The target is a flavin reductase-like domain-containing protein from Phycisphaeraceae.

Target sequence: MSSILERVPWATWVMTAAHDGQRSGMIVRWVQRCANEPMLISVAVKKCHSLEPLIRDSRGFALNLIDESDRLLLKKFDTYRAPDEHGDPFDALEVSTWATGSPILRRARAAFDCEVVRHLDLEADCELFIGHVLEAKVVTPGG

The starting design is a 63-residue minibinder: MTRKERRIERLVRRAYREYRREYGDNADAMAEYFERYLAWSDNYANDPDLPELIKAFKEFLKQ

This is the structural model for those sequences.
């Protein structure tokens, strides 16, 4: 695949979800607004067996915009592992929730809290979610 | 092989490679995840290949 595809712009986000006392998150980059009314956002995400069931069961997720240079968040979420008492990637992070219960990271620049509208298997290494943006806010002003 | 059979074989092999890493030799866990995942993916809700796909995956796991 050519260098032309690398010209497609992206940002770095932590996609999060929670359900029934469990929570998970993963770095994603292929996030796009895809409608204005209702406000819809798409995310292509590498298949993740700990995150996907939480999104499925809660019908929600959040997208936390982060600085690509934030080494702490990149380390915590670049490779996801199943949560346990000693491996929760949200430990030592300030976390809140908005409408869906999905973790909102205080360290994020901004976040979108979304209700799932569509879930599509791409017959590939990624799956696609379309979210209805319920709340969108700047979390850490400035920048 | 038909186009349908090639698609099913491709999907089964991809699922096995991915799920093997997560579930090891636990065939029941792999099958359960596959069925739940397919059940809520919008592109499979009306897919005429879905029953055969699930059956083929379960047969593949017996190998």
């Amino acid at each position: 695949m050519s260098s032309i595809l690398e010209r497609v712009p992206w940002a770095t986000w932590v996609m999060t979800a929670a359900h029934d006392g469990q929570r998970s998150g993963m770095i994603v980059r292929w996030v796009q607004r895809c409608a204005n009314e209702p406000m819809l956002i798409s995310v292509a995400v590498k298949k993740c067996h700990s995150l996907e069931p939480l999104i499925r069961d809660s019908r929600g997720f959040a997208l936390n915009l982060i600085d690509e240079s934030d080494r702490l968040l990149l380390k915590k979420f670049d490779t996801y592992r199943a949560p346990d008492e000693h491996g929760d990637p949200f430990d030592a992070l300030e976390v809140s929730t908005w409408a869906t219960g999905s973790p909102i990271l205080r360290r994020a620049r901004a976040a979108f809290d979304c209700e799932v509208v569509r879930h599509l298997d791409l017959e590939a290494d990624c799956e696609l979610f379309i979210g209805h943006v319920l709340e969108a806010k700047v979390v850490t002003p400035g920048g | 092989m038909t186009r349908k059979e090639r698609r099913i074989e491709r999907l089964v092999r991809r699922a096995y490679r991915e799920y093997r890493r997560e579930y090891g030799d636990n065939a029941d866990a792999m099958a359960e995840y596959f069925e739940r995942y397919l059940a809520w993916s919008d592109n499979y809700a009306n897919d005429p290949d879905l029953p055969e796909l699930i059956k083929a995956f379960k047969e593949f796991l017996k190998q």

The site centers on a target strand carrying R118, H119 and L120, which runs into an acidic loop with D121, E123, A124 and D125. Nearby lie E127 and F129, a helix bearing E52, I55 and R56, the stretch from K46 to H49, and a loop from Y80 to D84. All structures and binding effects described here come from calculation and would have to be checked by experiment.

At the start, binder helix 1 meets target E123 and A124 through R7, R10, L11 and R14, and target H49 through E18, Y19 and E22. Helix 2 presents Y33, Y37 and W40, and the loop after it follows the target strand, with binder D42 and target H119 hydrogen bonded backbone to backbone. Each candidate is built on the best design so far, called the parent, and compared with it.

Candidate 1, E18Q, is computed to be unfavorable. In the parent, binder E18 on helix 1 lies against target K47 and H49 and hydrogen bonds to the histidine. Glutamine has much the same shape without the charge, and with it the binder has no reliable placement. A negative charge beside this basic part of the target may therefore matter. E18 stays.

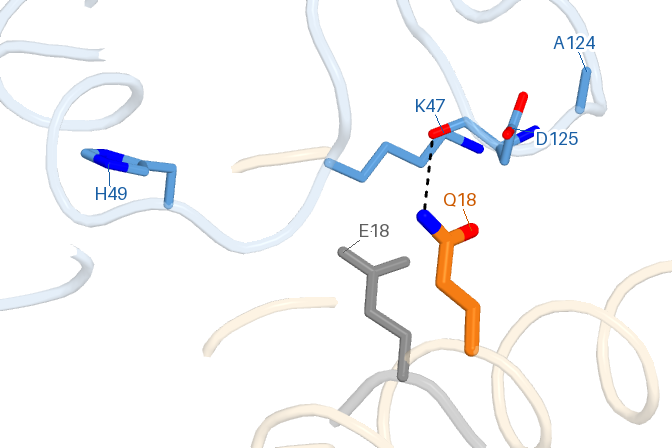
Binder edit E18Q near target K47, H49, A124 and D125, with the old side chain in gray, the new one in orange and target residues in blue. In every panel, a dashed line is a polar contact in that particular model; only those that persist from model to model count as bonds in the text.

Candidate 2 carries R7K and is a poorer predicted binder. Binder R7, early in helix 1, forms a salt bridge with target E123. Lysine keeps the charge, yet the modelled complex becomes too uncertain to read. Arginine's longer reach and its ability to donate several hydrogen bonds plausibly suit this carboxylate better, and the edit is dropped.

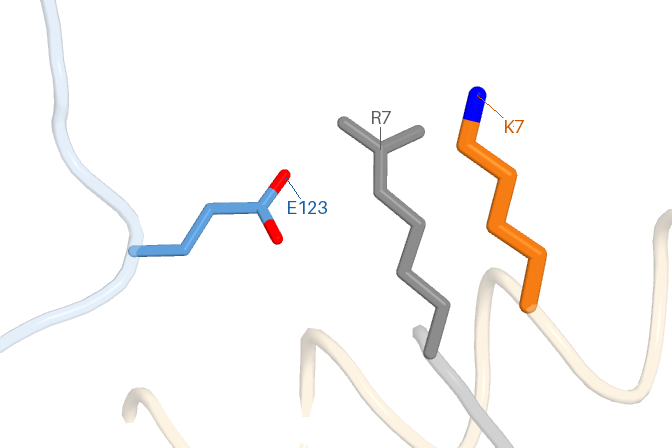
Binder edit R7K beside target E123.

Candidate 3, M30L+E32D+S41V, is strongly disfavored by the calculation. Binder M30 and E32 on helix 2 have no lasting contact with the target, while S41 in the loop hydrogen bonds to target H119. Valine's side chain cannot make that bond, which makes it a suspect. However, no dependable structure emerges, and the other edits could disturb the binder's fold, since aspartate is a weak helix former. None is kept.

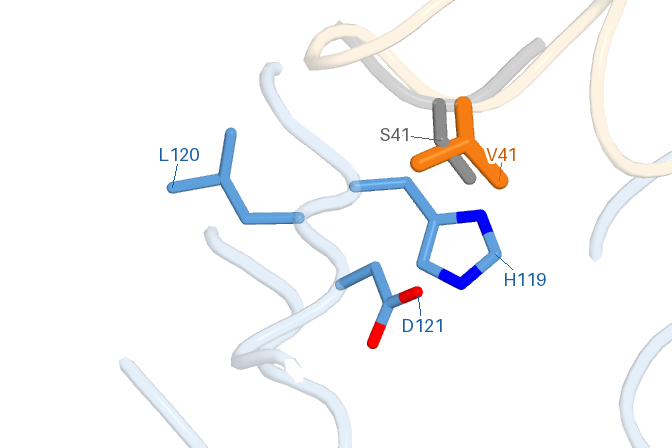
Binder edit S41V with target H119, L120 and D121.

With L11Y+Y19T+W40Y, candidate 4 is far less likely to bind, by the model. In the parent, binder L11 rests on target E123 and binder Y19 on target H49. Binder W40 spreads across target E52, I55, R56, R59, H119 and F129, hydrogen bonding to E52 and H119. These separate patches all change together and the calculation settles on no clear arrangement, so the loss cannot be assigned to one edit. The parent stands.

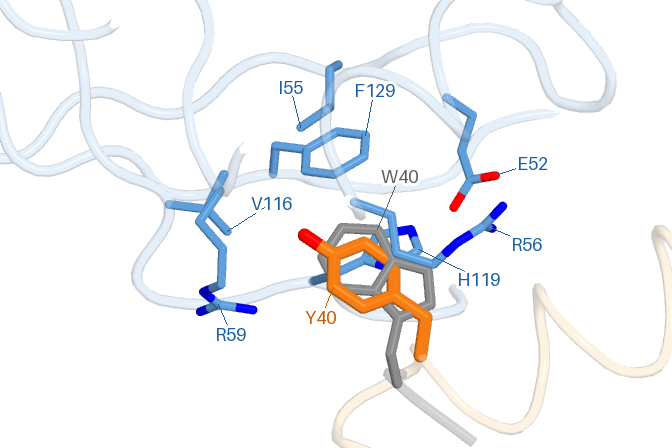
Binder edit W40Y among target E52, I55, R56, H119 and F129.

Candidate 5, W40T alone, is inferior by the score. Threonine is too short to cover the surface that the binder's indole ring spans between the target's helix and strand, and its branched side chain is less comfortable in a helix. The new contacts cannot be trusted, but the result suggests that this position needs a large side chain. W40 is retained.

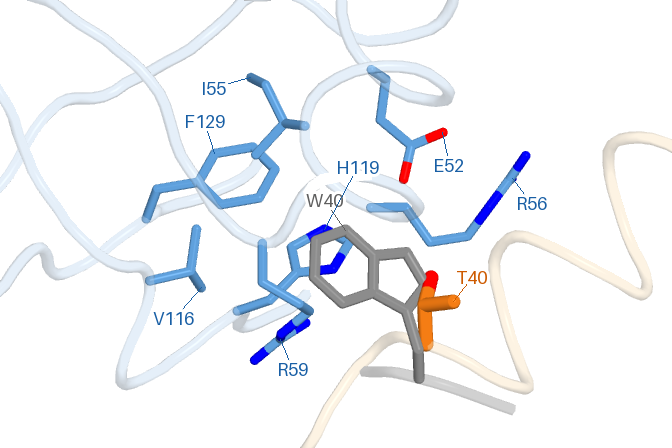
Binder edit W40T among target E52, I55, R56, H119 and F129.

Candidate 6, R14K, is computed to be highly unfavorable. Binder R14 on helix 1 leans on target A124 without forming a salt bridge, and the lysine version finds no convincing position on the target. That modest contact does not explain so large a loss, although positive charge alone is evidently not enough here. The edit is discarded.

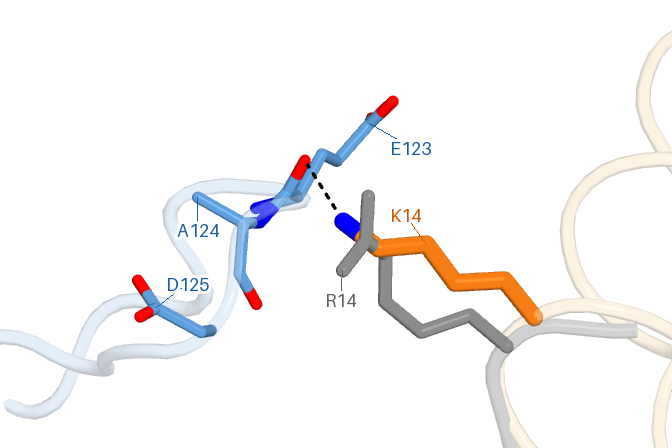
Binder edit R14K near target E123, A124 and D125.

Candidate 7, N43S, is about level with the parent by the score. Binder N43 in the loop touches target L120 and D121 and hydrogen bonds to the D121 backbone. Serine gives up L120 but keeps that bond, which may be why it is tolerated. Elsewhere, binder S41 engages target H119 more fully, while binder W40 loses its hydrogen bond to H119 and its contact with target I55 and R59. With no net gain, the starting design remains the parent.

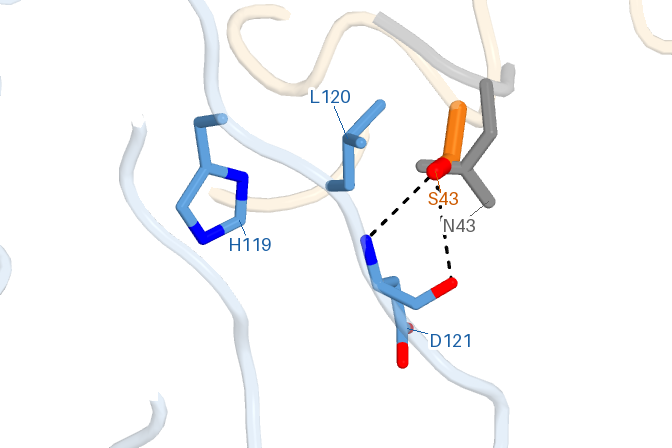
Binder edit N43S alongside target H119, L120 and D121.

Candidate 8, E22G, is favored by the calculation. Binder E22, near the end of helix 1, sits against target H49, whereas glycine only grazes target Y80, A82 and D84. The new packing comes from its neighbors: binder R21 reaches target Y80, and binder Y23 meets target P83 and D84, although binder W40 loses target R59. Removing a long acidic side chain probably lets this end of the helix approach a loop that has its own negative charge. E22G is carried forward in the new parent.

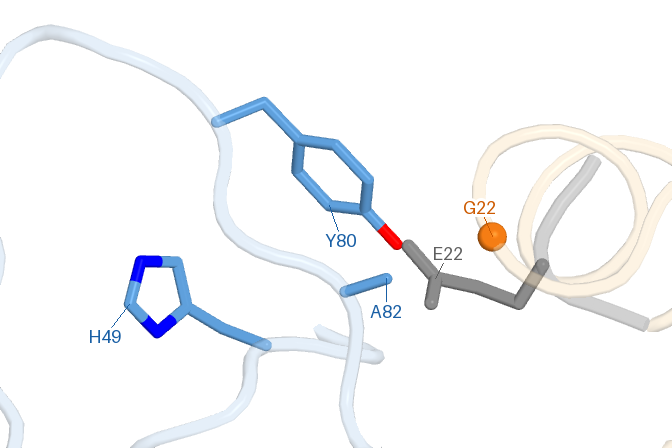
Binder edit E22G with target H49, Y80 and A82.

Candidate 9 combines R14K+R21D+S41A and is a much poorer predicted binder. The edits replace the binder side chains that touch target A124, lie on target Y80 and hydrogen bond to target H119, respectively, and the resulting complex is poorly defined. R14K was very costly alone in candidate 6 and could be enough to explain this, so little can be concluded about the other two. The parent is unchanged.

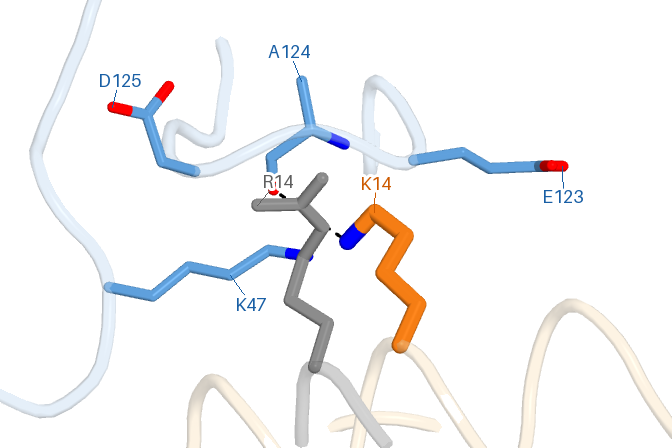
Binder edit R14K near target K47, E123, A124 and D125.

Candidate 10, Y23F, is more likely to bind, by the model. At the end of binder helix 1, phenylalanine lies against target P83 and D84 just as tyrosine does, so the contacts do not account for the gain. An aromatic ring is a good partner for proline, and one possibility is that the hydroxyl is partly buried with nothing to bond to. The parent now carries E22G+Y23F.

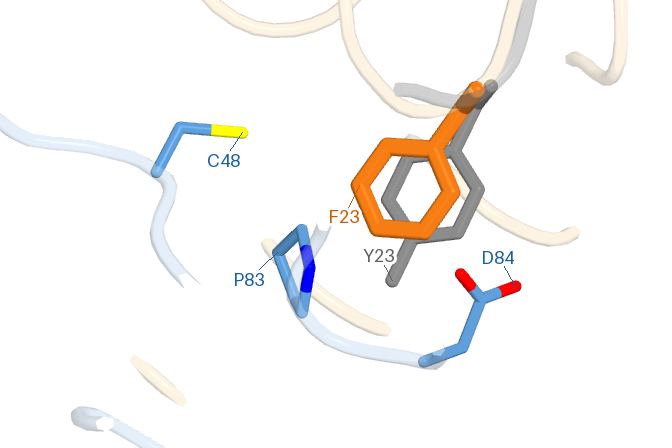
Binder edit Y23F beside target C48, P83 and D84.

Candidate 11, Y37G, is far inferior by the score. Binder Y37 on helix 2 packs against target E52, H119 and D121 and hydrogen bonds to D121. Glycine makes only glancing contact with E52 and H119. Helix 1 gains some contact with the target's acidic loop, but binder R21 leaves target Y80. The likely costs are a gap in the middle of the interface, a lost hydrogen bond and a more flexible helix. Y37 stays.

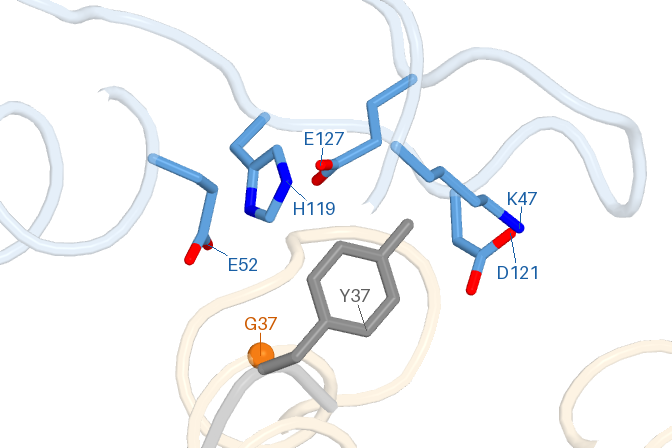
Binder edit Y37G with target K47, E52, H119, D121 and E127.

For candidate 12, W40Y+Y44R+A45K, the computed effect is roughly neutral. Tyrosine at binder position 40 holds on to target R56, H119 and F129 but loses E52 and I55. In the binder loop, Y44 simply touches target D121, whereas arginine forms salt bridges with D121 and E123. Position 45 makes no persistent contact either way. Better charge pairing may be offsetting the smaller ring, though the effects are not separated. This candidate is not adopted.

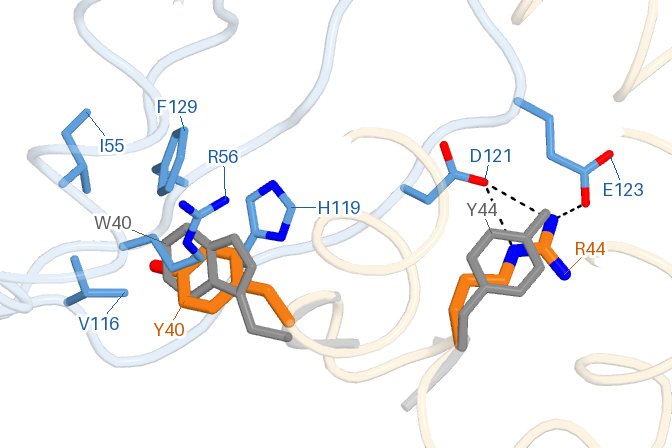
Binder edits W40Y and Y44R with target I55, R56, H119, D121, E123 and F129.

Candidate 13, Y33T, is disfavored by the calculation. In the parent, binder Y33 on helix 2 contacts target C48, E52 and P83 and hydrogen bonds to E52. Threonine has no stable contact with the target, presumably because its hydroxyl sits too close to the backbone to reach. Binder Y37 picks up target K47, while binder D42 loses packing against target H119. Y33 is kept.

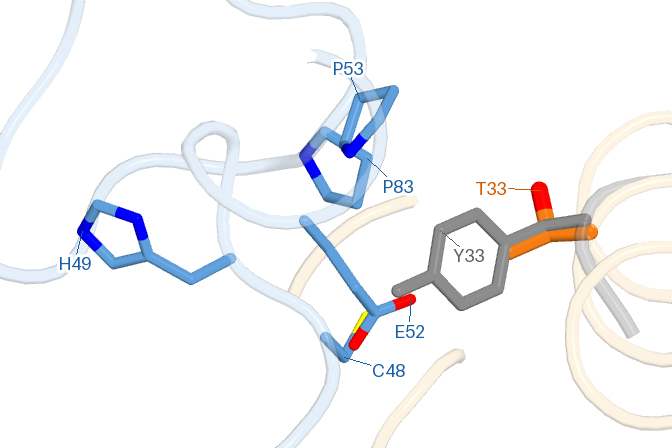
Binder edit Y33T near target C48, H49, E52 and P83.

Candidate 14, R14Q+Y44R+A45K, is a better predicted binder. Binder Q14 keeps the contact with target A124, R44 adds a salt bridge to target D121, and K45 has no consistent partner. Binder E18 gains a salt bridge with target K46, though it also comes close to the like-charged D125. Binder D42 loses its salt bridge to target R118 and its packing on H119, and binder Y37 leaves target E52.

Arginine facing the acidic loop is a reasonable source of the gain, but Y44R+A45K also appears in the neutral candidate 12, and no edit here is tested alone. Position 14 apparently does not require a positive charge in this setting. All three edits pass into the parent.

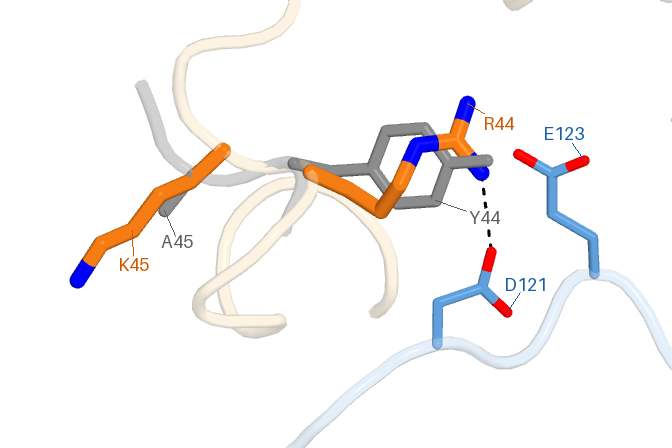
Binder edits Y44R and A45K with target D121 and E123.

Candidate 15 applies Y37G to this parent and is computed to be strongly unfavorable. Binder Y37 now lies against target K47, H119, D121 and E127, still hydrogen bonded to D121, and glycine merely brushes E52 and H119. Binder Q14 and S41 gain hydrogen bonds to the target backbone, but binder Y33 and W40 lose packing on target E52, as does binder R21 on target K46. Having R44 to pair with target D121 does not seem to make the tyrosine dispensable, and the edit is rejected.

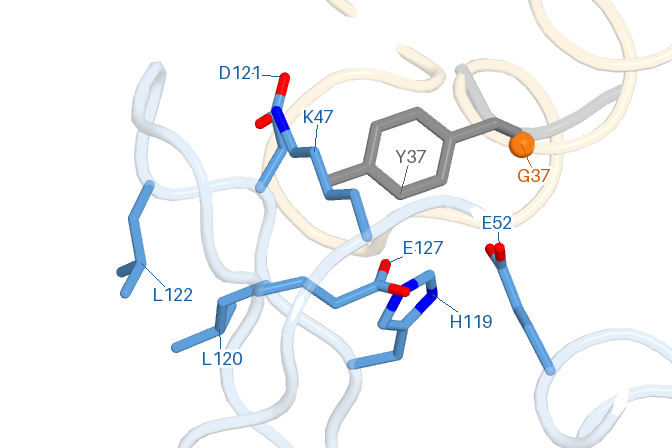
Binder edit Y37G among target K47, E52, H119, D121 and E127.

Candidate 16, R21E+Y37Q+N43R, is much less likely to bind, by the model. Binder R21 touches target Y80 and the like-charged K46, so glutamate might seem a better electrostatic match. But Y37Q removes the central ring, and N43R puts a long side chain where a small one bonds to the backbone of target D121. No trustworthy complex results. Losing Y37 fits the two glycine results, although any of these edits could contribute. The parent is retained.

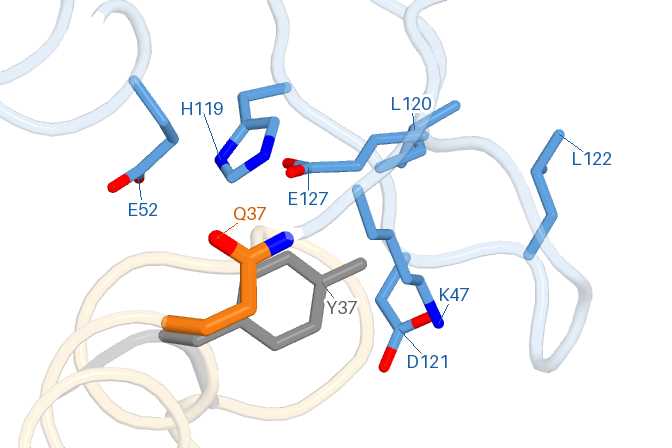
Binder edit Y37Q with target K47, E52, H119, D121 and E127.

The best design overall is candidate 14, which differs from the start by R14Q+E22G+Y23F+Y44R+A45K. It is a far better predicted binder than the starting design, and its interface is modelled with confidence.

Final sequence: MTRKERRIERLVRQAYREYRRGFGDNADAMAEYFERYLAWSDNRKNDPDLPELIKAFKEFLKQ

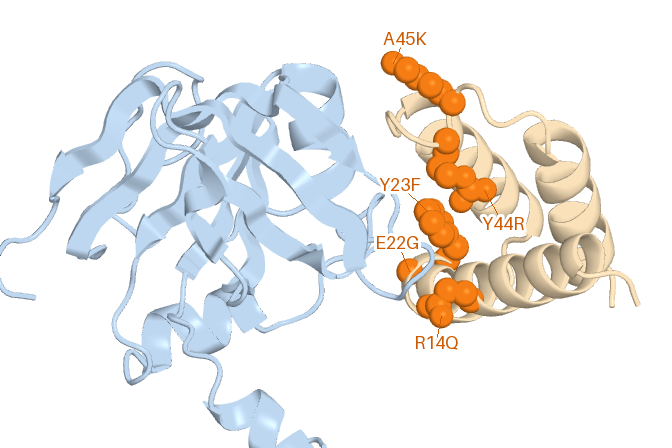
The whole final complex, with the target in pale blue, the binder in pale orange and the side chains that differ from the start as orange spheres.

Against this target, the predictions favor an aromatic face on binder helix 2: Y33 bonded to target E52, Y37 bonded to target D121, and W40 covering target I55, R56, H119 and F129. Tyrosine at 40 is tolerated in one combination. In the following loop, they favor keeping the backbone pairing of binder D42 with target H119, flanked by small polar residues, serine at 41 and asparagine or serine at 43. The target's acidic loop is met by binder arginines at 7, 10 and 44, though the benefit of R44 is inferred from combined edits. Further along helix 1, the calculation prefers glutamate at 18 near target K46 and K47, glycine at 22, and phenylalanine at 23 against target P83.

The predictions argue against trading the helix 2 aromatics for small residues, above all Y37, and against neutralizing binder E18. They also disfavor lysine in place of arginine at binder positions 7 and 14, even though glutamine is accommodated at 14 in the best design.